Changing a nanobody against a phage tail assembly chaperone-like domain-containing protein

Target, a phage tail assembly chaperone-like domain-containing protein: MANTLDEFRSERNAALQASDCLYLSDVQQKLELDEGSIATLDIYRQELRDATTGVTDDNASDAVLPKPVDPQIAAFLKIDIS

Starting nanobody binder, numbered sequentially along its chain: QVQLVESGGGLVQAGGSLRLSCTASGRTSDISSSAWFRQAPGKEREFLATVRWKSGRTYYMDSVKGRFTISRDKGKNTVYLQMDSLKPEDTAVYYCTAVDLGYPPKLYWGQGTQVTVSS

All structures and binding outcomes here are computed rather than measured.

1. The binder's Pro105, in CDR3, rests against target Ile43. In what direction, if any, would Pro105→Gly move predicted binding? Result: Sharply downward. The mutant has no reliable placement on the target, probably because glycine removes a nonpolar contact and loosens the loop. The starting design remains the incumbent, the best design so far and the basis of each new mutant.

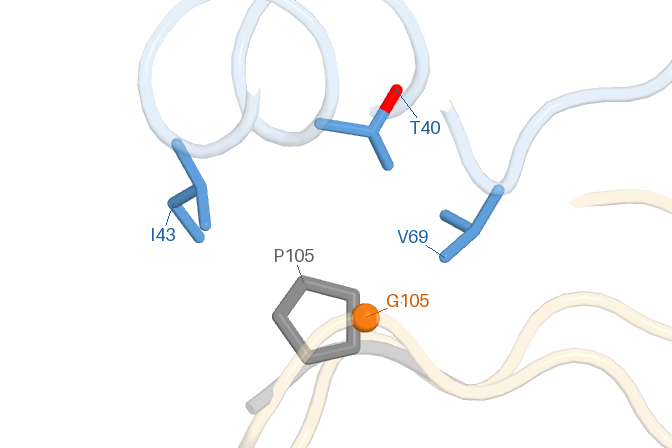
Pro105→Gly on the incumbent's pose, with the old side chain gray, the new residue orange, and target Thr40, Ile43 and Val69 blue. Dashes in these pictures mark polar contacts in a single prediction; the text counts only contacts that most of the models share.

2. The binder's Ser33 in CDR1 and Thr97 in CDR3 graze target Asp70 and Pro71, respectively. Does pairing Ser33→Gly with Thr97→Lys sacrifice predicted binding strength? Result: Yes, a great deal. No convincing complex emerges. Lysine may crowd target Pro71, or glycine may slacken CDR1; the effects cannot be separated.

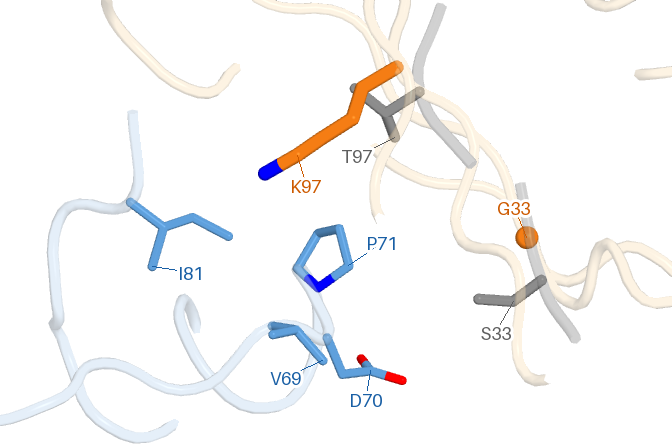
Thr97→Lys and Ser33→Gly, with target Val69, Asp70, Pro71 and Ile81.

3. The binder's Tyr59, in CDR2, lies against target Leu31 and Gln72, while its Pro105 meets target Ile43. Would a mutant with Tyr59→Ser and Pro105→Met be preferred over the incumbent? Result: No, the incumbent is predicted to bind far better. The mutant's position is uncertain. Serine probably cannot cover the surface that the ring does, though the long methionine may also fit poorly.

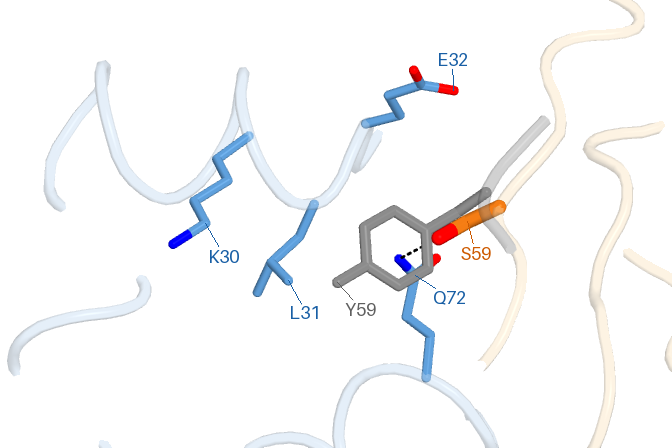
Tyr59→Ser, with target Lys30, Leu31, Glu32 and Gln72.

4. In CDR2, the binder's Arg52 contacts target Asp34, forms a salt bridge with target Asp70 and hydrogen-bonds to target Gln72. True or false: the Arg52→Glu mutant is predicted to bind less tightly than the incumbent. Result: True, far less tightly. No dependable pose is found. A negative charge between two target aspartates is likely to be repelled.

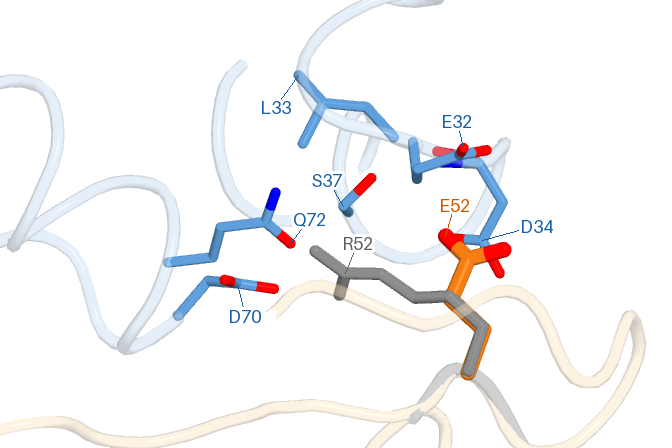
Arg52→Glu on the incumbent's pose, with target Glu32, Leu33, Asp34, Ser37, Asp70 and Gln72.

5. The binder's Ser32, in CDR1, has no lasting target contact, while its Leu107, in CDR3, sits against target Pro71 and Ile81. Might Ser32→Tyr with Leu107→Met make a weaker binder? Result: Yes, a much weaker one is predicted. The tyrosine hydrogen-bonds to target Asp34 and Ser37 and touches target Gly36, and the methionine keeps leucine's partners. Binder Arg52 gains a hydrogen bond to target Ser37, but binder Thr50, Arg52 and Tyr59 lose their packing against target Gln72, Asp34 and Leu31, respectively. The new contacts may come at the expense of CDR2's fit.

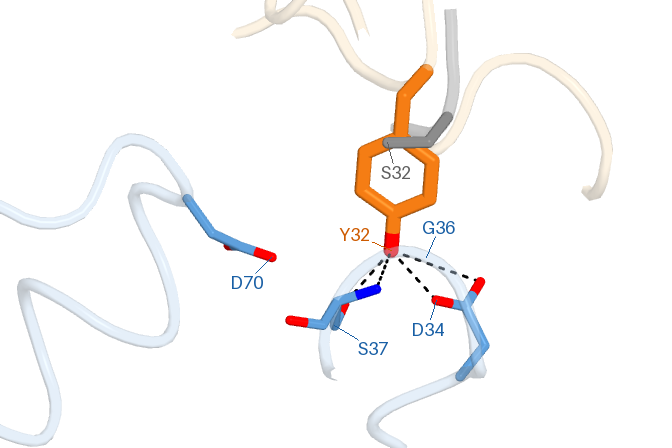
Ser32→Tyr, with target Asp34, Gly36, Ser37 and Asp70.

6. Leu107→Val shortens the binder side chain that meets target Pro71 and Ile81. How should this mutant rank against the incumbent in predicted binding? Result: Far below it. The binder cannot be placed with confidence. Valine is also nonpolar, but probably falls short of this hydrophobic patch.

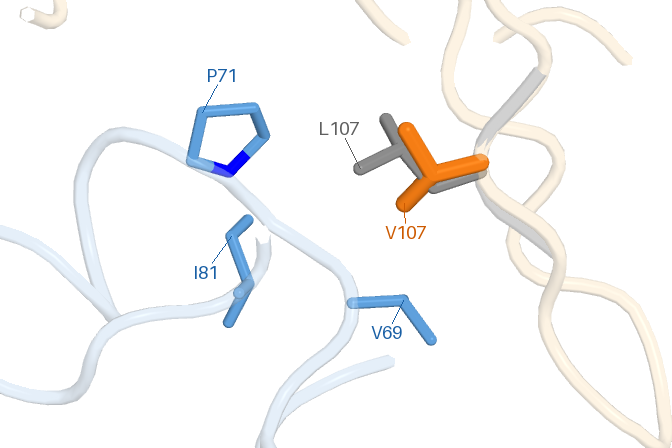
Leu107→Val on the incumbent's pose, with target Val69, Pro71 and Ile81.

7. The binder's Arg57, in CDR2, lies along target Glu32 and forms a salt bridge with it. Which way, if at all, would Arg57→Lys move predicted binding? Result: Steeply downward. Lysine keeps the salt bridge but loses the packing, and the binder sits differently. Arginine's broad, flat end may supply something that charge alone does not.

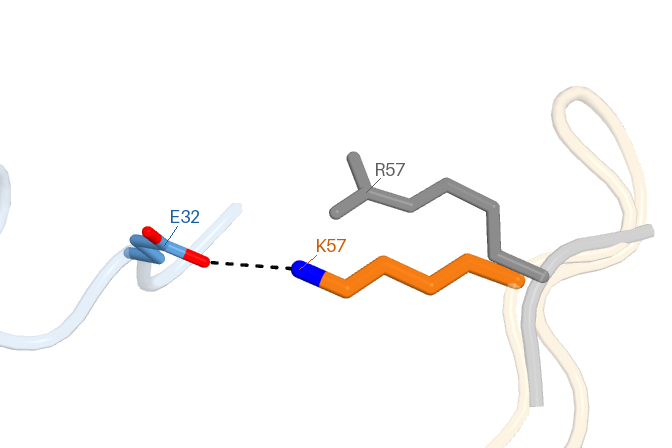
Arg57→Lys beside target Glu32, with the incumbent laid onto the mutant's pose.

8. In CDR3, the binder's Leu101 covers target Gly36. Does Leu101→Glu sacrifice binding strength? Result: Yes, the predicted loss is large. No clear binding arrangement emerges. The target's glycine leaves a patch of helix with no positive side chain, where burying a carboxylate is probably costly.

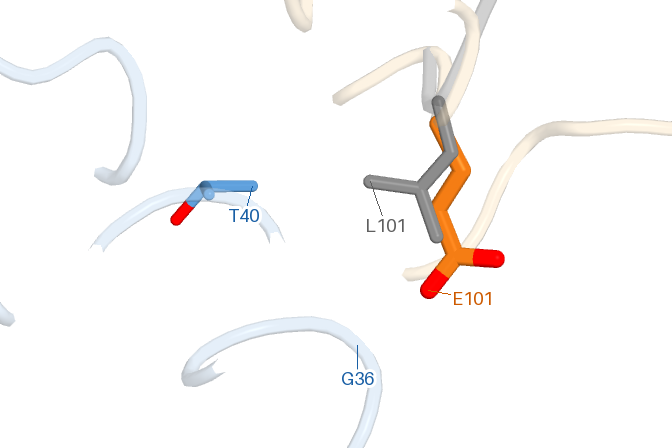
Leu101→Glu on the incumbent's pose, with target Gly36 and Thr40.

9. The binder's Ser33 brushes target Asp70, and its Arg52 engages target Asp34, Asp70 and Gln72. Would a mutant with Ser33→His and Arg52→His be preferred over the incumbent? Result: No, the incumbent is expected to bind far better. The mutant's contacts are unresolved. Histidine lacks arginine's reach and dependable charge, and a second ring nearby may add crowding.

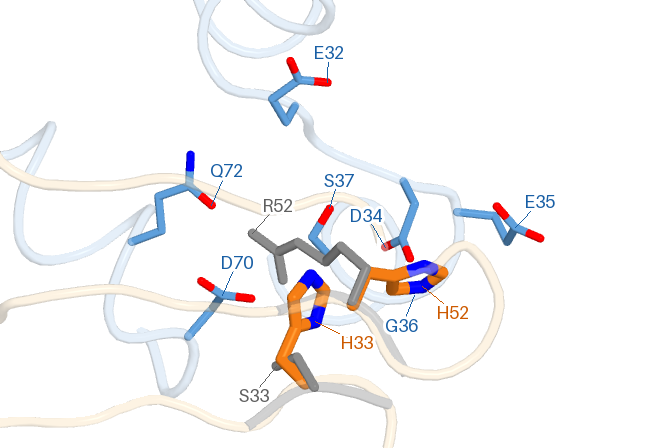
Arg52→His and Ser33→His on the incumbent's pose, with target Glu32, Asp34, Glu35, Gly36, Ser37, Asp70 and Gln72.

10. In the binder's CDR2, Arg52 reaches target Asp34, Asp70 and Gln72, while Thr58 only skims target Glu32. True or false: Arg52→Lys with Thr58→Ile gives looser predicted binding than the incumbent's. Result: False; predicted binding is tighter, and both changes enter the incumbent. Lys52 keeps the contacts with target Asp34 and Gln72, trading the salt bridge for a hydrogen bond to the backbone of target Glu32. Ile58 still only skims that residue. Binder Ser55 now touches and hydrogen-bonds to target Asp34, and binder Arg57 swaps its salt bridge for a hydrogen bond to the backbone of target Leu33. CDR2 seems to fit this target loop better, though neither change can be credited alone.

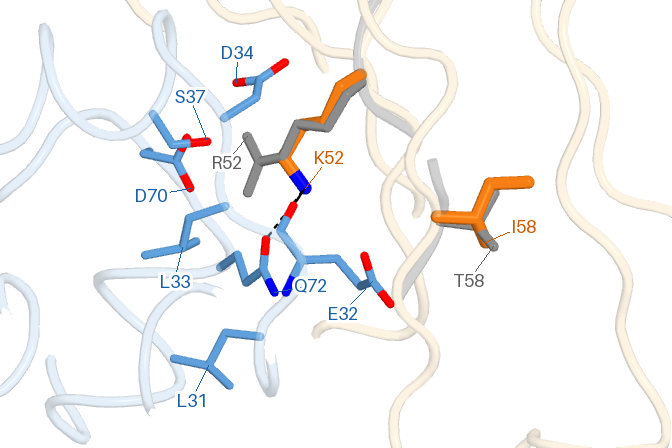
Arg52→Lys and Thr58→Ile, with target Leu31, Glu32, Leu33, Asp34, Ser37, Asp70 and Gln72.

11. The binder's Thr50, in CDR2, touches target Gln72, and its Leu107 meets target Pro71 and Ile81. Might Thr50→Leu with Leu107→Phe weaken binding? Result: Yes, predicted binding is far weaker. No trustworthy pose appears. Both changes add bulk, and either could overfill the space around target Pro71 and Gln72.

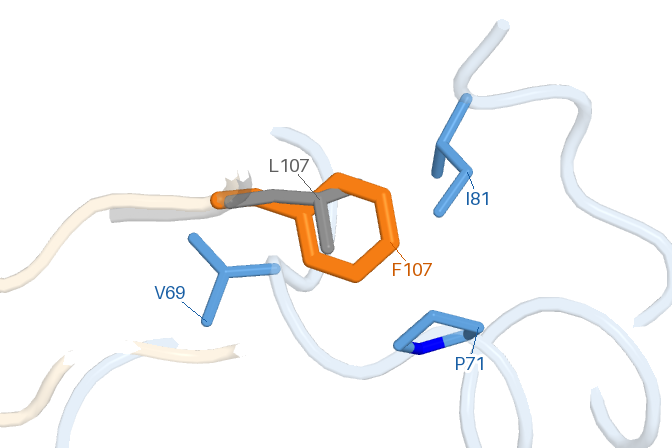
Leu107→Phe on the incumbent's pose, with target Val69, Pro71 and Ile81.

12. Pro105→Val replaces the binder's ring beside target Ile43 with a branched side chain. How should this mutant rank against the incumbent in predicted binding? Result: Above it, so it becomes the incumbent. Val105 keeps the contact with target Ile43 and adds target Val69, while binder Leu101 leaves target Gly36 and lies against target Ala39. Valine probably fills this nonpolar patch more fully than proline, whereas glycine would leave it bare.

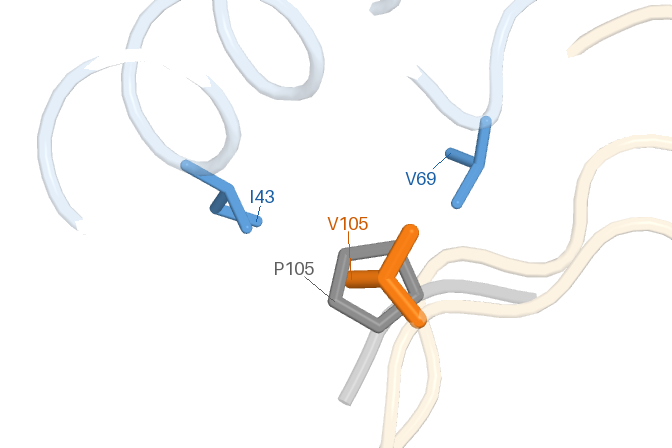
Pro105→Val, with target Ile43 and Val69.

13. The binder's Thr50 sits against target Gln72. In what direction, if any, would Thr50→His move predicted binding? Result: Far downward. The complex is no longer well defined. As may be true of leucine here, histidine is probably too large for the space.

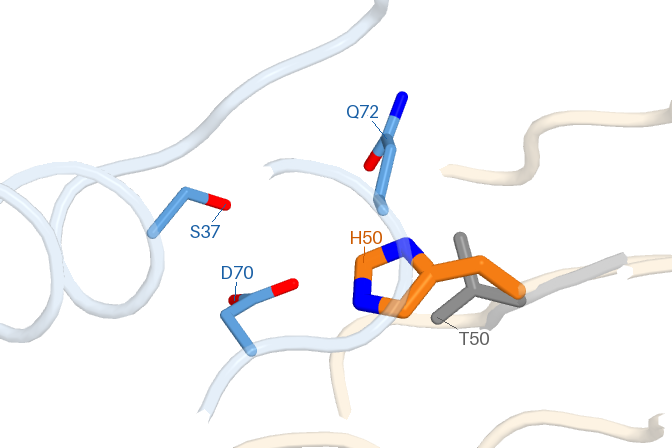
Thr50→His on the incumbent's pose, with target Ser37, Asp70 and Gln72.

14. The binder's Tyr59 spans target Leu31 and Gln72. Does Tyr59→Met sacrifice predicted binding strength? Result: Yes, heavily. Methionine retains only the contact with target Gln72. Binder Lys52 also loses its hydrogen bond to the backbone of target Glu32, and binder Ser55 its packing against target Asp34. The rigid ring may help seat the rest of CDR2.

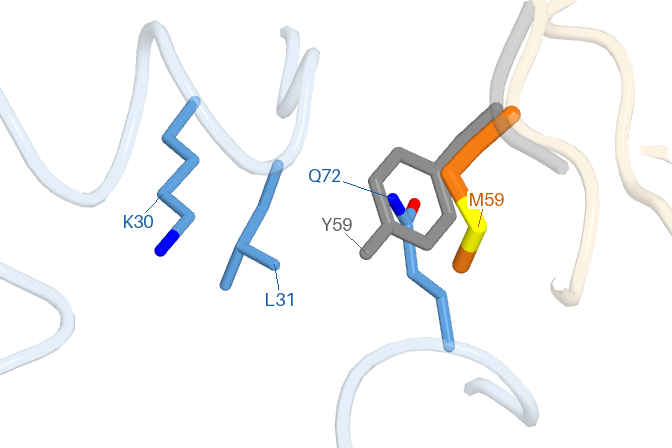
Tyr59→Met, with target Lys30, Leu31 and Gln72.

15. The binder's Ala35, in CDR1, touches target Pro71, and its Arg57 lies along target Glu32. Would a mutant with Ala35→Val and Arg57→His be preferred over the incumbent? Result: No, the incumbent's modelled binding is far better. The mutant finds no convincing position. Valine may crowd the proline, histidine may fit the glutamate poorly, or both.

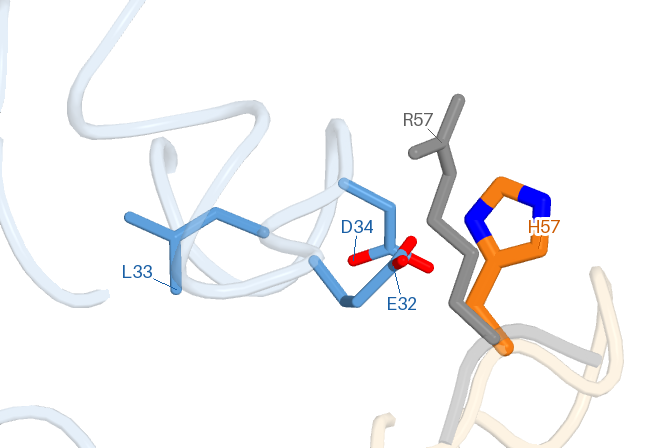
Arg57→His on the incumbent's pose, with target Glu32, Leu33 and Asp34.

16. The binder's Arg57 and Leu101 contact target Glu32 and Ala39, respectively. True or false: the mutant with Arg57→Tyr and Leu101→Thr is predicted to bind less tightly than the incumbent. Result: True, by a wide margin. Tyr57 still meets target Glu32, and Thr101 meets target Gly36. Binder Lys52 gains a hydrogen bond to target Ser37 and a salt bridge with target Asp70 but releases the backbone of target Glu32, while binder Ser55 lets go of target Asp34. The hold on that target loop may matter more than the added salt bridge.

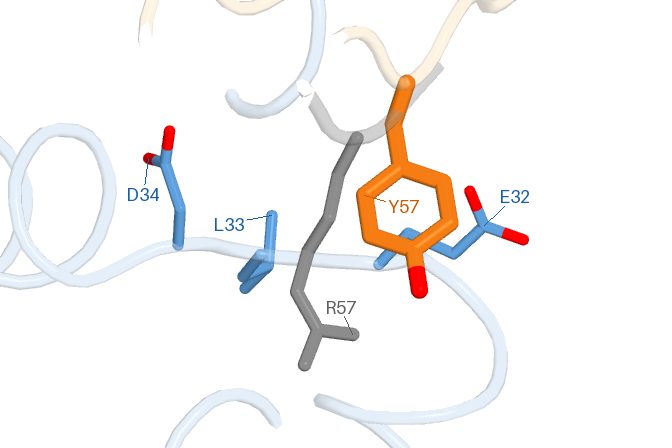
Arg57→Tyr, with target Glu32, Leu33 and Asp34.

17. The binder's Leu107 nestles against target Pro71 and Ile81. Might Leu107→Phe on its own make a weaker binder? Result: Yes, far weaker in the prediction. No reliable contacts can be assigned. Phenylalanine seems too bulky even with binder Thr50 intact, and the valine result suggests that the acceptable size range is narrow.

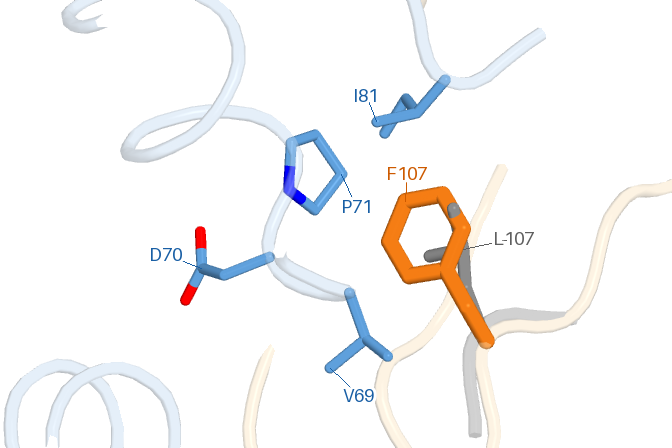
Leu107→Phe on the incumbent's pose, with target Val69, Asp70, Pro71 and Ile81.

18. The binder's Ser33 lightly contacts target Asp70, and its Leu107 bridges target Pro71 and Ile81. How should Ser33→Ala with Leu107→Val rank against the incumbent in predicted binding? Result: Far below it. The binding mode is uncertain. Valine's short reach could be explanation enough, as in mutant 6, so alanine's effect is unknown.

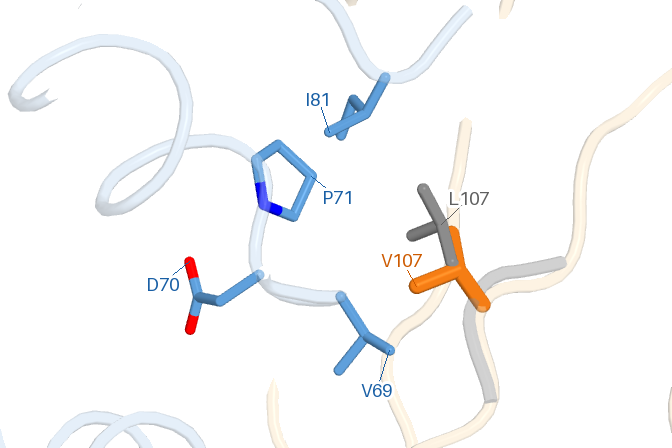
Leu107→Val on the incumbent's pose, with target Val69, Asp70, Pro71 and Ile81.

19. The binder's Tyr59 rests on target Leu31 and Gln72, and its Leu101 on target Ala39. Which way, if at all, would Tyr59→Thr with Leu101→Ile move predicted binding? Result: Strongly downward. No credible complex forms in the model. Loss of the ring is a plausible cause, given mutant 14, though isoleucine may contribute.

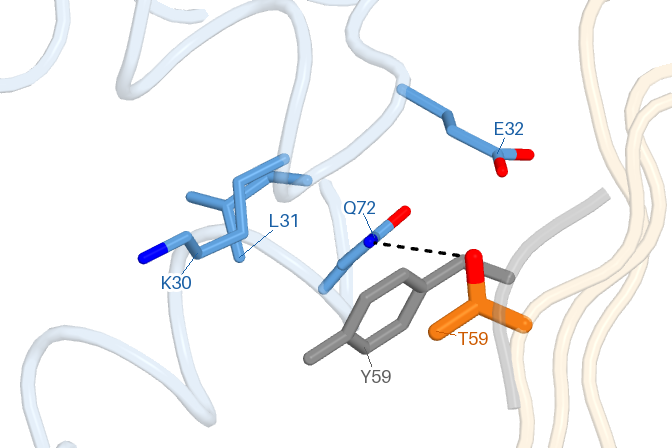
Tyr59→Thr, with target Lys30, Leu31, Glu32 and Gln72.

The best design overall is mutant 12, carrying Arg52→Lys, Thr58→Ile and Pro105→Val. It is predicted to bind far better than the starting design, with a confidently modelled interface.

Final sequence: QVQLVESGGGLVQAGGSLRLSCTASGRTSDISSSAWFRQAPGKEREFLATVKWKSGRIYYMDSVKGRFTISRDKGKNTVYLQMDSLKPEDTAVYYCTAVDLGYPVKLYWGQGTQVTVSS

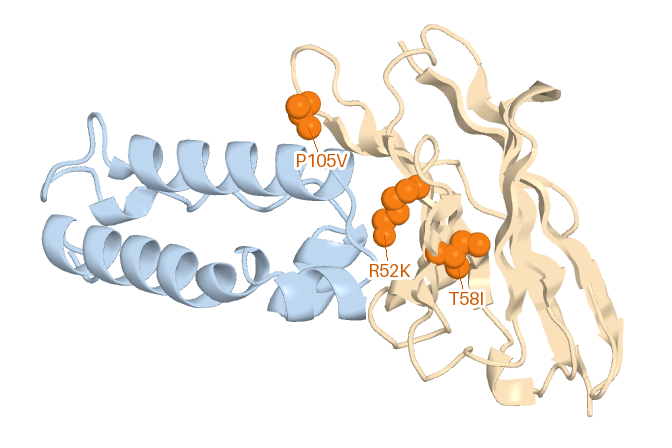
The whole final complex, with the target pale blue, the binder pale orange and the side chains that differ from the start as orange spheres.

The predictions favor a closely fitted nonpolar surface around target Pro71, supplied by binder Ala35, Phe37, Phe47 and Leu107. At binder position 107, leucine is preferred to both valine and phenylalanine. In the same loop, valine at 105 suits target Ile43 and Val69, and leucine at 101 covers target Ala39. The binder's framework residues Arg45 and Trp109 meet target Ser82, though no mutant tests the framework contacts.

Along the target's acidic Glu32 to Asp34 loop and its Gln72, the predictions favor a CDR2 with a small Thr50, a positive residue at 52 (best as lysine alongside Ile58), a hydrogen-bonding Ser55, arginine at 57 and the aromatic Tyr59. They argue against negative charge at binder positions 52 and 101, extra bulk at 50 and 107, glycine at 105 and loss of the ring at 59. They also disfavor new polar contacts that come at the cost of CDR2's fit against the target loop.